Fitting an antibody to a MarR family regulator

This site on a MarR family transcriptional regulator from Mycobacteriales mixes acidic helical surface, clusters of basic residues, and loops bearing tryptophan and leucine. An antibody Fv must cover the greasy parts while compensating each charged group it strips of water. Every complex here is a computer model, and every binding outcome a prediction rather than a measurement.

Target: MADSDGQGHLSIDRVYDARRGEGAEGVPDGAATFLVDRLWPRGVKKTDLRLTGWPRELTPSTTLRRQLHDGTLTWEQFGDAYRAELDGRHSAGELDDILTLLRQTLSERDVVLLFAGRDTVHTHARVLEDWLDGVL

Starting Fv: VH: EVQLVESGGGLVQPGGSLRLSCAASGFDFNLYKMSWVRQAPGKGPEWVANIKAQSGLKHYVDSVKGRFTISRDNAKNSLYLQMNSLRAEDTAVYYCARDDYVVGGPAYWGQGTLVTVSS VL: DIQMTQSPSSLSASVGDRVTVTCRASEFVEEDLNWYQQKPGKAPKVLIYAASLLQSGVPSRFSGSGSGTDFTLTISSLQPEDFATYYCQQNWKYPITFGQGTKLEIK

Predicted structure:
């Protein structure tokens, strides 16, 4: 459903909760879905998702993912580093095309960012959603 | 339907120049990174260059840097490759390709235009 | 540059055969690996992306696997329309590079 100004709503959802069936649920009918994990989710067939995009350039680097998983970074440190990666890519013009697509899509439809991780509170998708709110 | 139609190929002598064009239709050209990929006879494809849709940021394979220029005209839905100082090893079919936001690389290809560099 | 090495360079097979083609990257590419099919006189066509995901319209007899540097394309039961040349391609870093190809011929 569009915002009060006619804009679609940006949200996140876990890919396993959003996973399809035809017309079935997790993702509202008409929403555009973007996978924001670097790697394809385990146990999800391509036919299970109808992605509008898979923007690897919006995901945390392999280095940051390893540092979070091995305990080198706390969640807060990871979030700060990931925002810095996004800021750097944005400054370099690497995100211009995907940001334009997201803005254009949001002018017409809701956008759902999909992620696979079990932790729905400490997920890079929330950091990304917040970062996107600031630049879209 | 994504459609990409290349033109501008032909026979040219070493040291000469050619300009390739690609007419795009069936999608919003303004949103997609575009590539040139070439394929010499009997060999695999070689990525040559790409150009981002909005910023116009360009990348080239080293062998063509300084000699080839990729450009686009979003108002005309067109992609170009200016090729200068041509060499025999530039002989190939040149394909226009559109990247895809799910595949992440050159996913839709035209049928190509032949460039032959020969004395 | 990341060199992509395919094996074998050619093979002959019969309709119904199971066919396996390998691709090795000279550097880590994680799963940023595509497979293309090319028939004579035609442009390459994406079959598989992200090492294992089928492009729309590609028959389920095609499958891909691998991660890091070693990748495999498999055709489980070869059909007449599958005789073509197959290329792998890494999308991990510039320059984007392709393998030299594997030509699959009818026996």
């Amino acid at each position: 459903m569009a915002d009060s100004d006619g804009q679609g709503h940006l949200s996140i959802d876990r890919v396993y909760d959003a996973r399809r069936g035809e017309g079935a649920e997790g993702v509202p009918d008409g929403a555009a879905t973007f996978l924001v994990d670097r790697l394809w989710p385990r146990g999800v067939k391509k036919t299970d998702l109808r992605l509008t995009g898979w923007p690897r350039e919006l995901t945390p680097s392999t280095t940051l993912r390893r540092q979070l998983h091995d305990g080198t970074l706390t969640w807060e440190q990871f979030g700060d580093a990931y925002r810095a990666e996004l800021d750097g890519r944005h400054s370099a013009g690497e995100l211009d095309d995907i940001l334009t697509l997201l803005r254009q899509t949001l002018s017409e439809r809701d956008v759902v960012l999909l992620f696979a991780g079990r932790d729905t509170v400490h997920t890079h998708a929330r950091v990304l959603e917040d970062w996107l709110d600031g630049v879209l | 339907e994504v459609q990409l139609v290349e033109s501008g190929g032909g026979l040219v002598q070493p040291g000469g120049s050619l300009r390739l064009s690609c007419a795009a239709s069936g999608f919003d050209f303004n949103l997609y990174k575009m590539s040139w990929v070439r394929q010499a006879p009997g060999k695999g494809p070689e990525w040559v260059a790409n150009i981002k849709a909005q910023s116009g940021l360009k990348h080239y394979v080293d062998s063509v840097k300084g000699r080839f220029t990729i450009s686009r005209d979003n108002a005309k839905n067109s992609l170009y490759l200016q090729m200068n100082s041509l060499r025999a090893e530039d002989t190939a079919v040149y394909y226009c390709a559109r990247d895809d936001y799910v595949v992440g690389g050159p996913a839709y290809w035209g049928q190509g235009t032949l460039v032959t560099v020969s004395s | 540059d990341i060199q992509m090495t395919q094996s074998p360079s050619s093979l002959s097979a019969s309709v119904g055969d199971r066919v396996t083609v390998t691709c090795r990257a000279s550097e880590f590419v994680e799963e940023d690996l595509n497979w293309y099919q090319q028939k004579p006189g035609k442009a390459p066509k994406v079959l598989i992306y992200a090492a294992s995901l089928l492009q729309s319209g590609v028959p389920s007899r095609f499958s891909g696997s691998g991660s890091g540097t070693d990748f495999t394309l498999t055709i489980s039961s070869l059909q007449p329309e599958d005789f073509a040349t197959y290329y792998c391609q890494q999308n991990w870093k510039y320059p984007i590079t392709f393998g030299q190809g594997t030509k699959l011929e009818i026996k």

Binder residues are marked HC (heavy chain) or LC (light chain), and unmarked residues are the target's. Numbering runs sequentially along each chain. Each mutant is built from, and compared with, the incumbent, the best design so far.

We begin with HC Ala53→Ser in CDR-H2, where alanine's backbone hydrogen-bonds to Asp97. The modeled interface is plausibly much less stable, so alanine stays. No reliable pose emerges, leaving it unclear why a small hydroxyl costs so much in this setting.

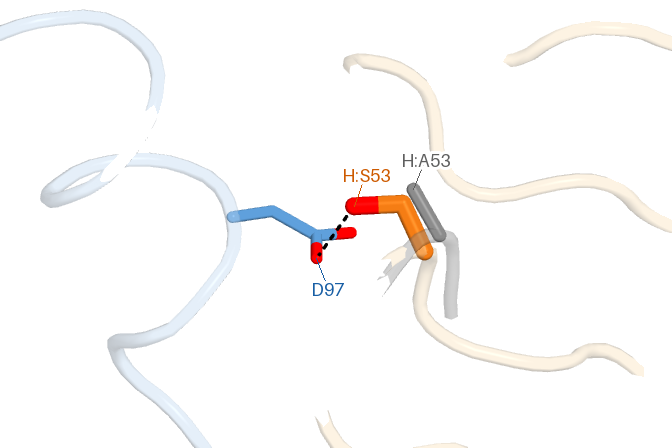
HC Ala53→Ser beside Asp97, with the old side chain gray, the new one orange and target residues blue. Dashes in these pictures mark polar contacts in a single prediction; the text counts only contacts that most of the models share.

LC Tyr49→Arg replaces a framework ring lying against Lys46 and Trp54. This mutant is predicted to be a far weaker binder than the incumbent and is dropped. Its placement is uncertain, but trading aromatic contact for a positive charge beside Lys46 is probably unfavorable.

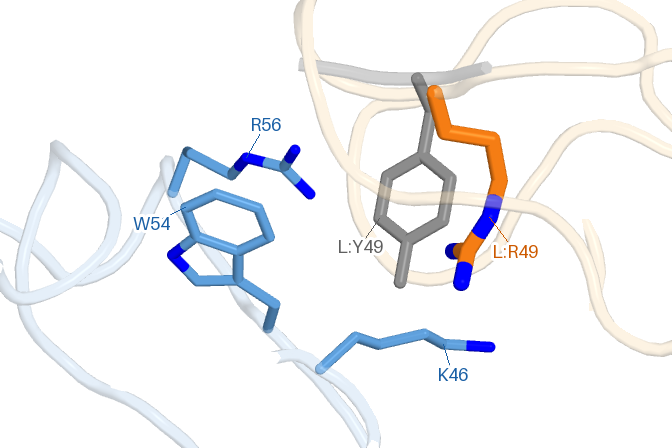
LC Tyr49→Arg, laid onto the incumbent's pose, with Lys46, Trp54 and Arg56.

HC Ala53→Leu revisits the residue whose backbone binds Asp97. Next to the incumbent, this mutant is predicted to bind far worse and is discarded. The model cannot place it convincingly; a branched hydrocarbon may crowd the carboxylate without offering it a partner.

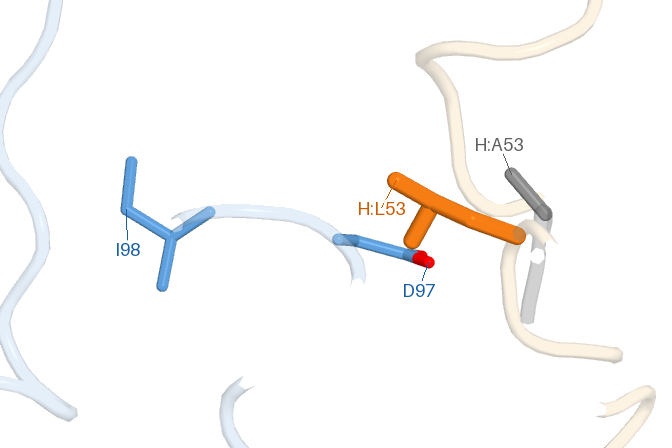
HC Ala53→Leu, laid onto the incumbent's pose, near Asp97 and Ile98.

HC Asp28→Lys reverses a CDR-H1 charge that only grazes Gln104. Given this change, the model expects improved binding, and the mutant becomes the incumbent. The lysine brushes Gln104 and Glu108, while HC Ser55 gains a hydrogen bond to Asp96. A positive charge likely suits this acidic helix even without close contact.

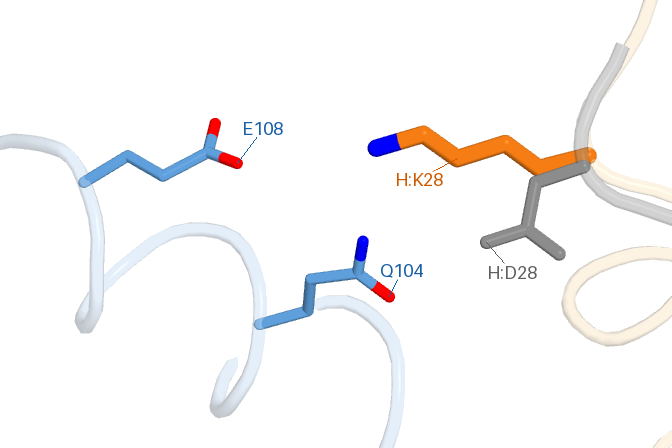
HC Asp28→Lys near Gln104 and Glu108.

HC Asn30→Phe in CDR-H1 and HC Lys58→Gln in CDR-H2 replace residues with no lasting target contact. The modeled interface is plausibly more stable, and both are kept. The phenylalanine skims Gln104, the glutamine stays clear, and HC Leu31 now reaches Thr100 and Leu101. CDR-H1 may sit more snugly, though neither change can be credited alone.

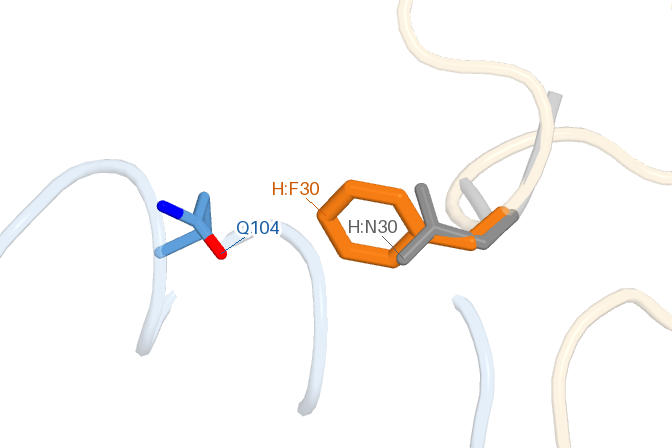
HC Asn30→Phe beside Gln104.

Next come HC Lys52→Gly, HC Gln54→Lys and LC Ile96→Pro. HC Lys52 touches Glu94 and Asp97 and hydrogen-bonds to the Glu94 backbone; HC Gln54 meets Thr100 and bonds through its backbone to Asp97; LC Ile96 has no stable contact. This mutant is a stronger predicted binder and takes over. Both hydrogen bonds vanish, as do the HC Leu31 contact with Thr100 and a salt bridge from LC Glu30 to Arg38. HC Lys54 still meets Thr100, and HC Leu57 settles against Glu94. The contacts do not readily explain the gain, though glycine may let CDR-H2 reseat.

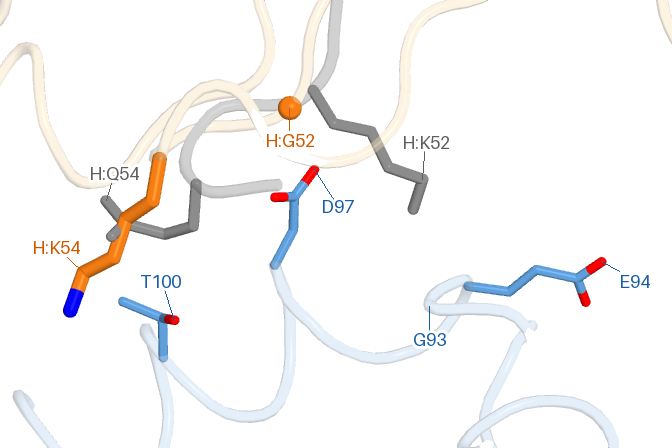
HC Lys52→Gly and HC Gln54→Lys with Gly93, Glu94, Asp97 and Thr100.

HC Leu31→Gly removes a side chain resting on Leu101 and Gln104, while LC Leu54→Arg alters a CDR-L2 residue whose backbone binds Lys46. Next to the incumbent, the pair is predicted to bind far worse and is dropped. No trustworthy pose forms. Lost hydrophobic contact or repulsion from Lys46 could be responsible.

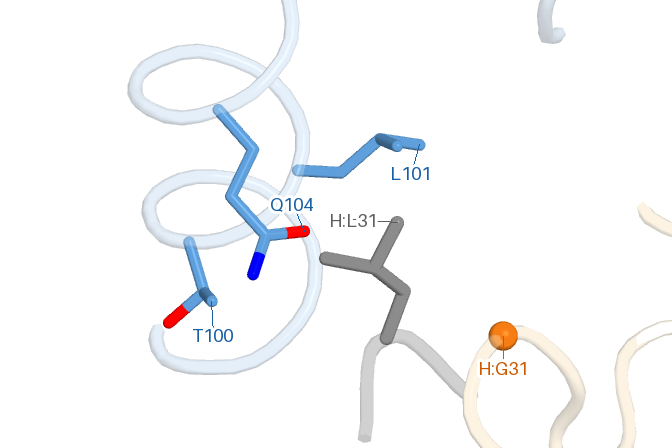
HC Leu31→Gly facing Thr100, Leu101 and Gln104.

HC Tyr101→Ala comes with LC Asp32→Asn. The CDR-H3 tyrosine contacts Leu101 and pairs backbone to backbone with Trp54; the CDR-L1 aspartate forms a salt bridge with Arg38. Given these changes, the model expects greatly diminished binding, so the incumbent stands. The pose is unresolved, and losing either the ring or the charge might explain it.

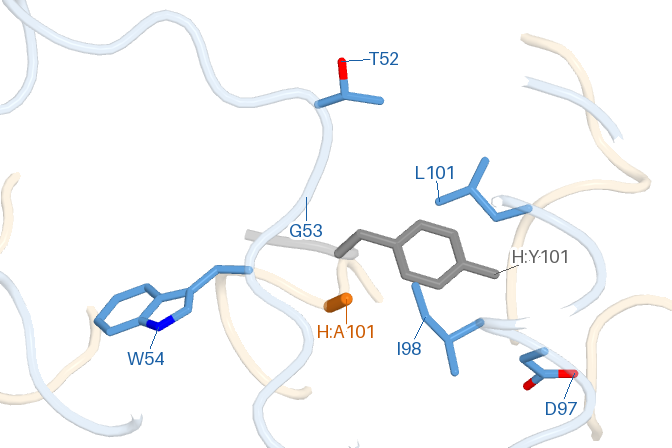
HC Tyr101→Ala, laid onto the incumbent's pose, near Gly53, Trp54, Ile98 and Leu101.

HC Leu31→Ala shortens the side chain against Leu101 and Gln104, this time alone. The modeled interface is plausibly much less stable, and leucine stays. Again there is no dependable pose. Together with the glycine mutant, this suggests that the helix needs leucine's nonpolar bulk.

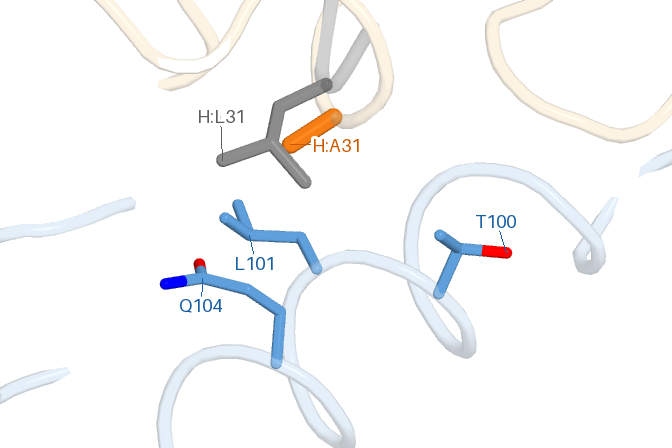
HC Leu31→Ala facing Thr100, Leu101 and Gln104.

HC Lys33→Tyr replaces a CDR-H1 residue that forms a salt bridge with Asp97 in the incumbent. The mutant is a far weaker predicted binder and is set aside. It finds no convincing placement, perhaps because a rigid, neutral ring cannot compensate the carboxylate as lysine does.

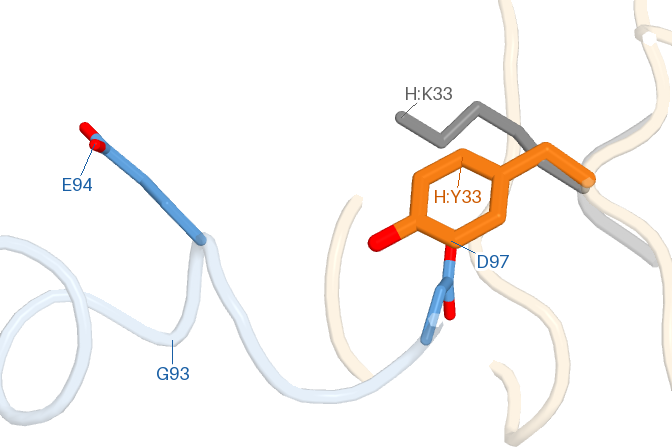
HC Lys33→Tyr, laid onto the incumbent's pose, near Gly93, Glu94 and Asp97.

The next mutant combines HC Val102→Met, LC Phe28→Tyr, LC Leu54→Asp and LC Ser56→Gln. The valine touches Gly53 and binds Arg56 through its backbone, the phenylalanine grazes Arg66, and the leucine backbone and the serine hydrogen-bond to Lys46. Next to the incumbent, it is predicted to bind worse and is not kept. Methionine reaches Trp40, Leu51 and Trp54, and the new tyrosine bonds to Arg66. However, both Lys46 bonds go, and Trp54 loses its backbone pairing with HC Tyr101 and its contact with LC Tyr49. Those losses apparently outweigh the gains.

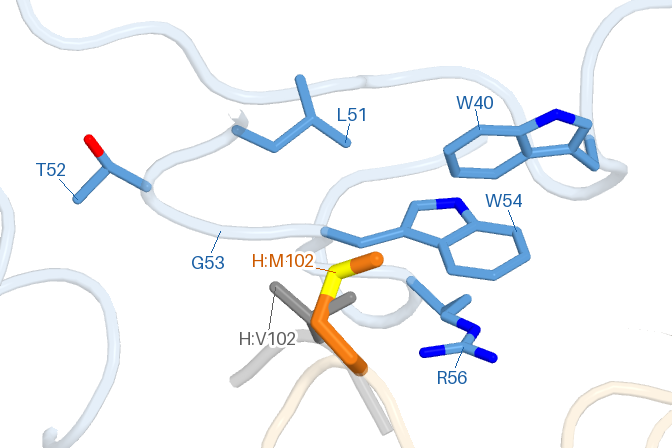
HC Val102→Met among Trp40, Leu51, Gly53, Trp54 and Arg56.

HC Lys28→Asp, HC Gly52→Lys, HC Lys54→Gln and LC Pro96→Ile restore starting residues. At this point HC Lys28 forms a salt bridge with Glu108, HC Gly52 brushes Asp97, HC Lys54 meets Thr100, and the proline stays clear. Given these reversions, the model expects sharply diminished binding, so none is adopted. The old CDR-H2 hydrogen bonds return, but the Glu108 bridge and the HC Leu57 contact with Glu94 disappear. Charge matching may matter more here than extra hydrogen bonds.

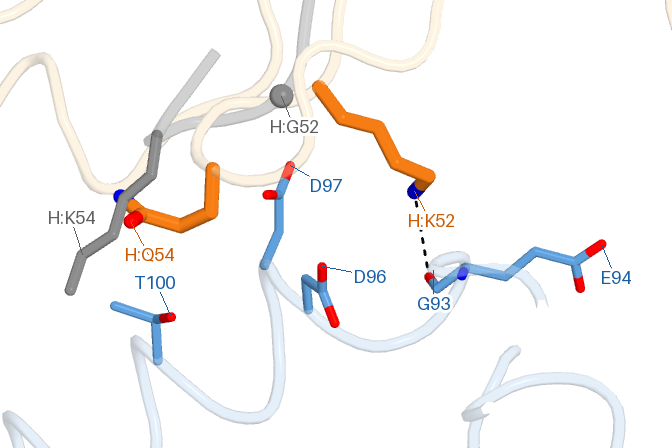
HC Lys54→Gln and HC Gly52→Lys with Glu94, Asp96, Asp97 and Thr100.

HC Leu57→Tyr, HC Tyr101→Met and LC Leu53→Ile alter residues lying, respectively, against Gly93 and Glu94, against Leu101, and against Trp40 and Trp54. The modeled interface is plausibly much less stable, and the incumbent remains. The new tyrosine bonds to Asp97 instead of covering Glu94, while methionine retains Leu101 and the backbone pairing with Trp54. Isoleucine trades Trp54 for Lys46, whose hydrogen bond shifts from LC Leu54 to LC Gln55. Poorer shape matching is plausible, but no single change can be blamed.

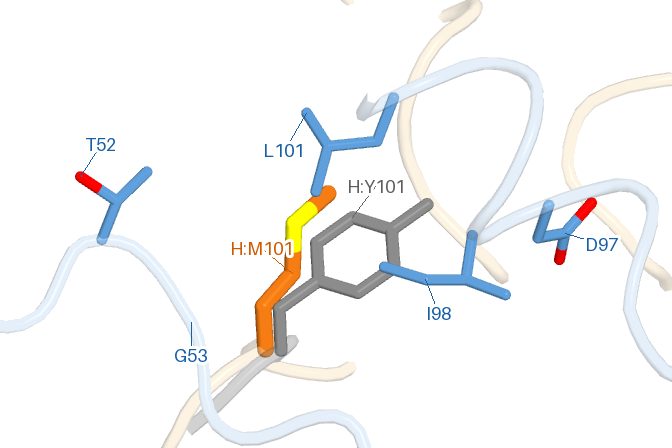
HC Tyr101→Met near Gly53, Asp97, Ile98 and Leu101.

HC Phe30→Thr removes a ring that by now rests on Gln104. This mutant is a weaker predicted binder, so phenylalanine stays. Threonine makes no persistent contact, and HC Lys28 loses its bridge to Glu108, suggesting that the ring also helps position its neighbor.

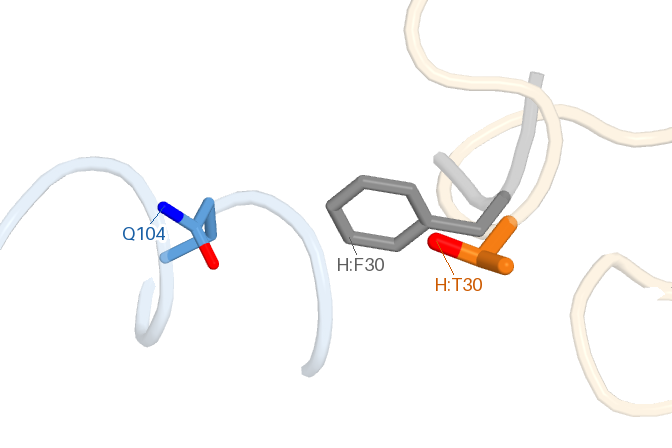
HC Phe30→Thr beside Gln104.

HC Leu57→Met accompanies LC Glu30→Tyr. The leucine covers Gly93 and Glu94; the glutamate touches Leu39, hydrogen-bonds to Thr62 and forms a salt bridge with Arg65. Next to the incumbent, this mutant is predicted to bind far worse and is dropped. No credible pose results. Removing an acid from this basic patch is a likely cost, though methionine may contribute.

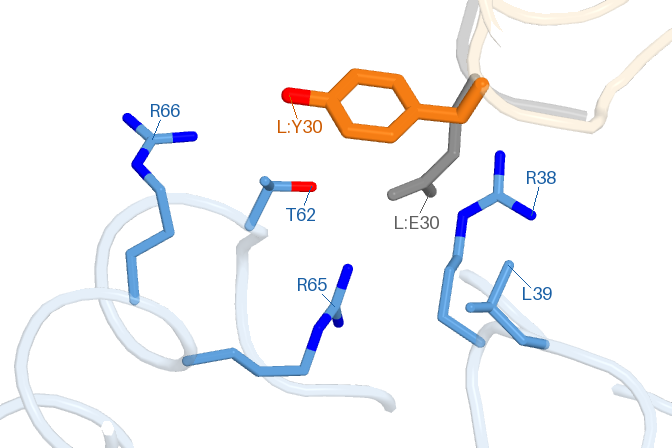
LC Glu30→Tyr among Arg38, Leu39, Thr62, Arg65 and Arg66.

HC Ala53→Ser returns, with HC Asp99→Tyr, HC Gly105→Ala and LC Lys93→Ser. Of the old residues, only the alanine holds a steady contact, its backbone bond to Asp97. Given these changes, the model expects improved binding, and all are carried forward. HC Ser53 keeps that bond and adds another to Asp97, while the other new residues stay off the target. HC Lys33 lies against Asp97, HC Val103 gains a backbone bond to Arg56, and LC Leu54 loses its bond to Lys46. Since serine fared badly alone in the starting design, its value probably depends on the remodeled CDR-H2 or its companion changes.

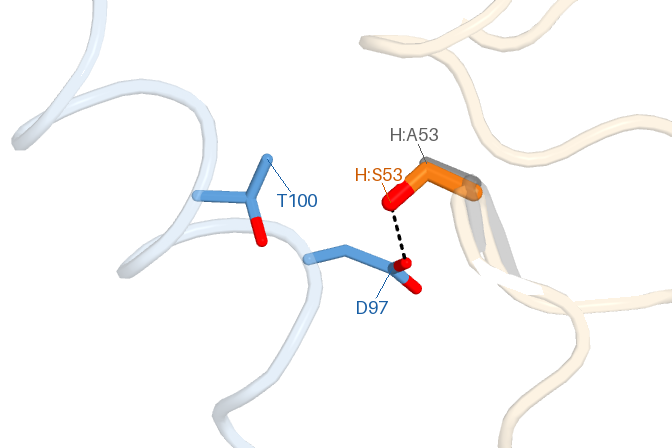
HC Ala53→Ser beside Asp97 and Thr100.

HC Phe30→Leu, LC Glu31→Asp and LC Leu53→Arg alter the residues contacting Gln104, Leu39, and Trp40 with Trp54, respectively. The modeled interface is plausibly much less stable, and none is retained. The aspartate gains a salt bridge with Arg38, but the leucine misses Gln104 and the arginine keeps only Trp40. Lys46 loses LC Tyr49 and LC Ser56, and Arg56 loses HC Val103. One new ion pair seems unable to repay such widespread loosening.

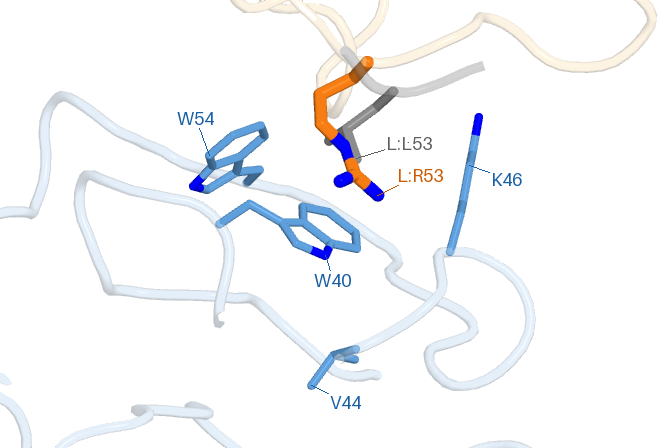
LC Leu53→Arg near Trp40, Val44, Lys46 and Trp54.

The best design is therefore the mutant that introduced HC Ser53 together with HC Tyr99, HC Ala105 and LC Ser93. It inherits HC Lys28, HC Phe30, HC Gly52, HC Lys54, HC Gln58 and LC Pro96, has a confidently modeled interface, and is predicted to bind far better than the start.

Final Fv: VH: EVQLVESGGGLVQPGGSLRLSCAASGFKFFLYKMSWVRQAPGKGPEWVANIGSKSGLQHYVDSVKGRFTISRDNAKNSLYLQMNSLRAEDTAVYYCARYDYVVGAPAYWGQGTLVTVSS VL: DIQMTQSPSSLSASVGDRVTVTCRASEFVEEDLNWYQQKPGKAPKVLIYAASLLQSGVPSRFSGSGSGTDFTLTISSLQPEDFATYYCQQNWSYPPTFGQGTKLEIK

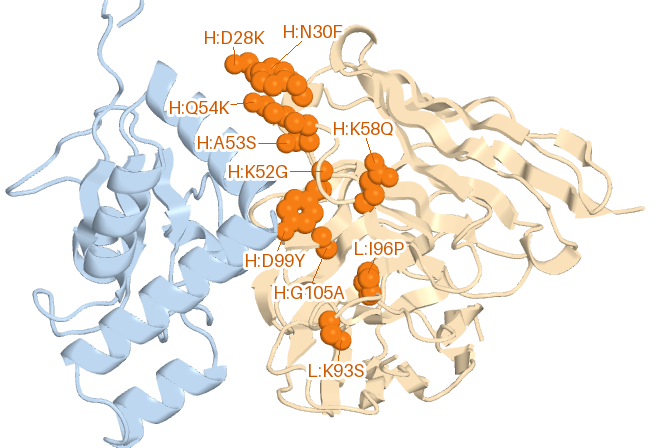
The whole final complex, with the target pale blue, the binder pale orange, and side chains that differ from the start as orange spheres.

Along the acidic helical surface, the predictions favor lysine at HC 28 for Glu108 and at HC 33 for Asp97, with an aromatic ring at HC 30 and leucine at HC 31 against Gln104. In CDR-H2 they favor HC Gly52, HC Lys54 and HC Leu57 as a set, and a small residue at HC 53, with serine succeeding only alongside other changes.

At the center, they favor HC Tyr101 against Leu101 and CDR-H3 backbone bonds to Trp54 and Arg56. The light chain should offer acids at LC 30 and LC 32 for Arg65 and Arg38, LC Tyr49 and LC Leu53 against the tryptophans, and LC Ser56 for Lys46, although most of these preferences rest on combined changes. The predictions argue against shrinking HC Phe30 or HC Leu31, removing matched charges, placing arginine near Lys46, and buying new contacts at the expense of those around Trp54.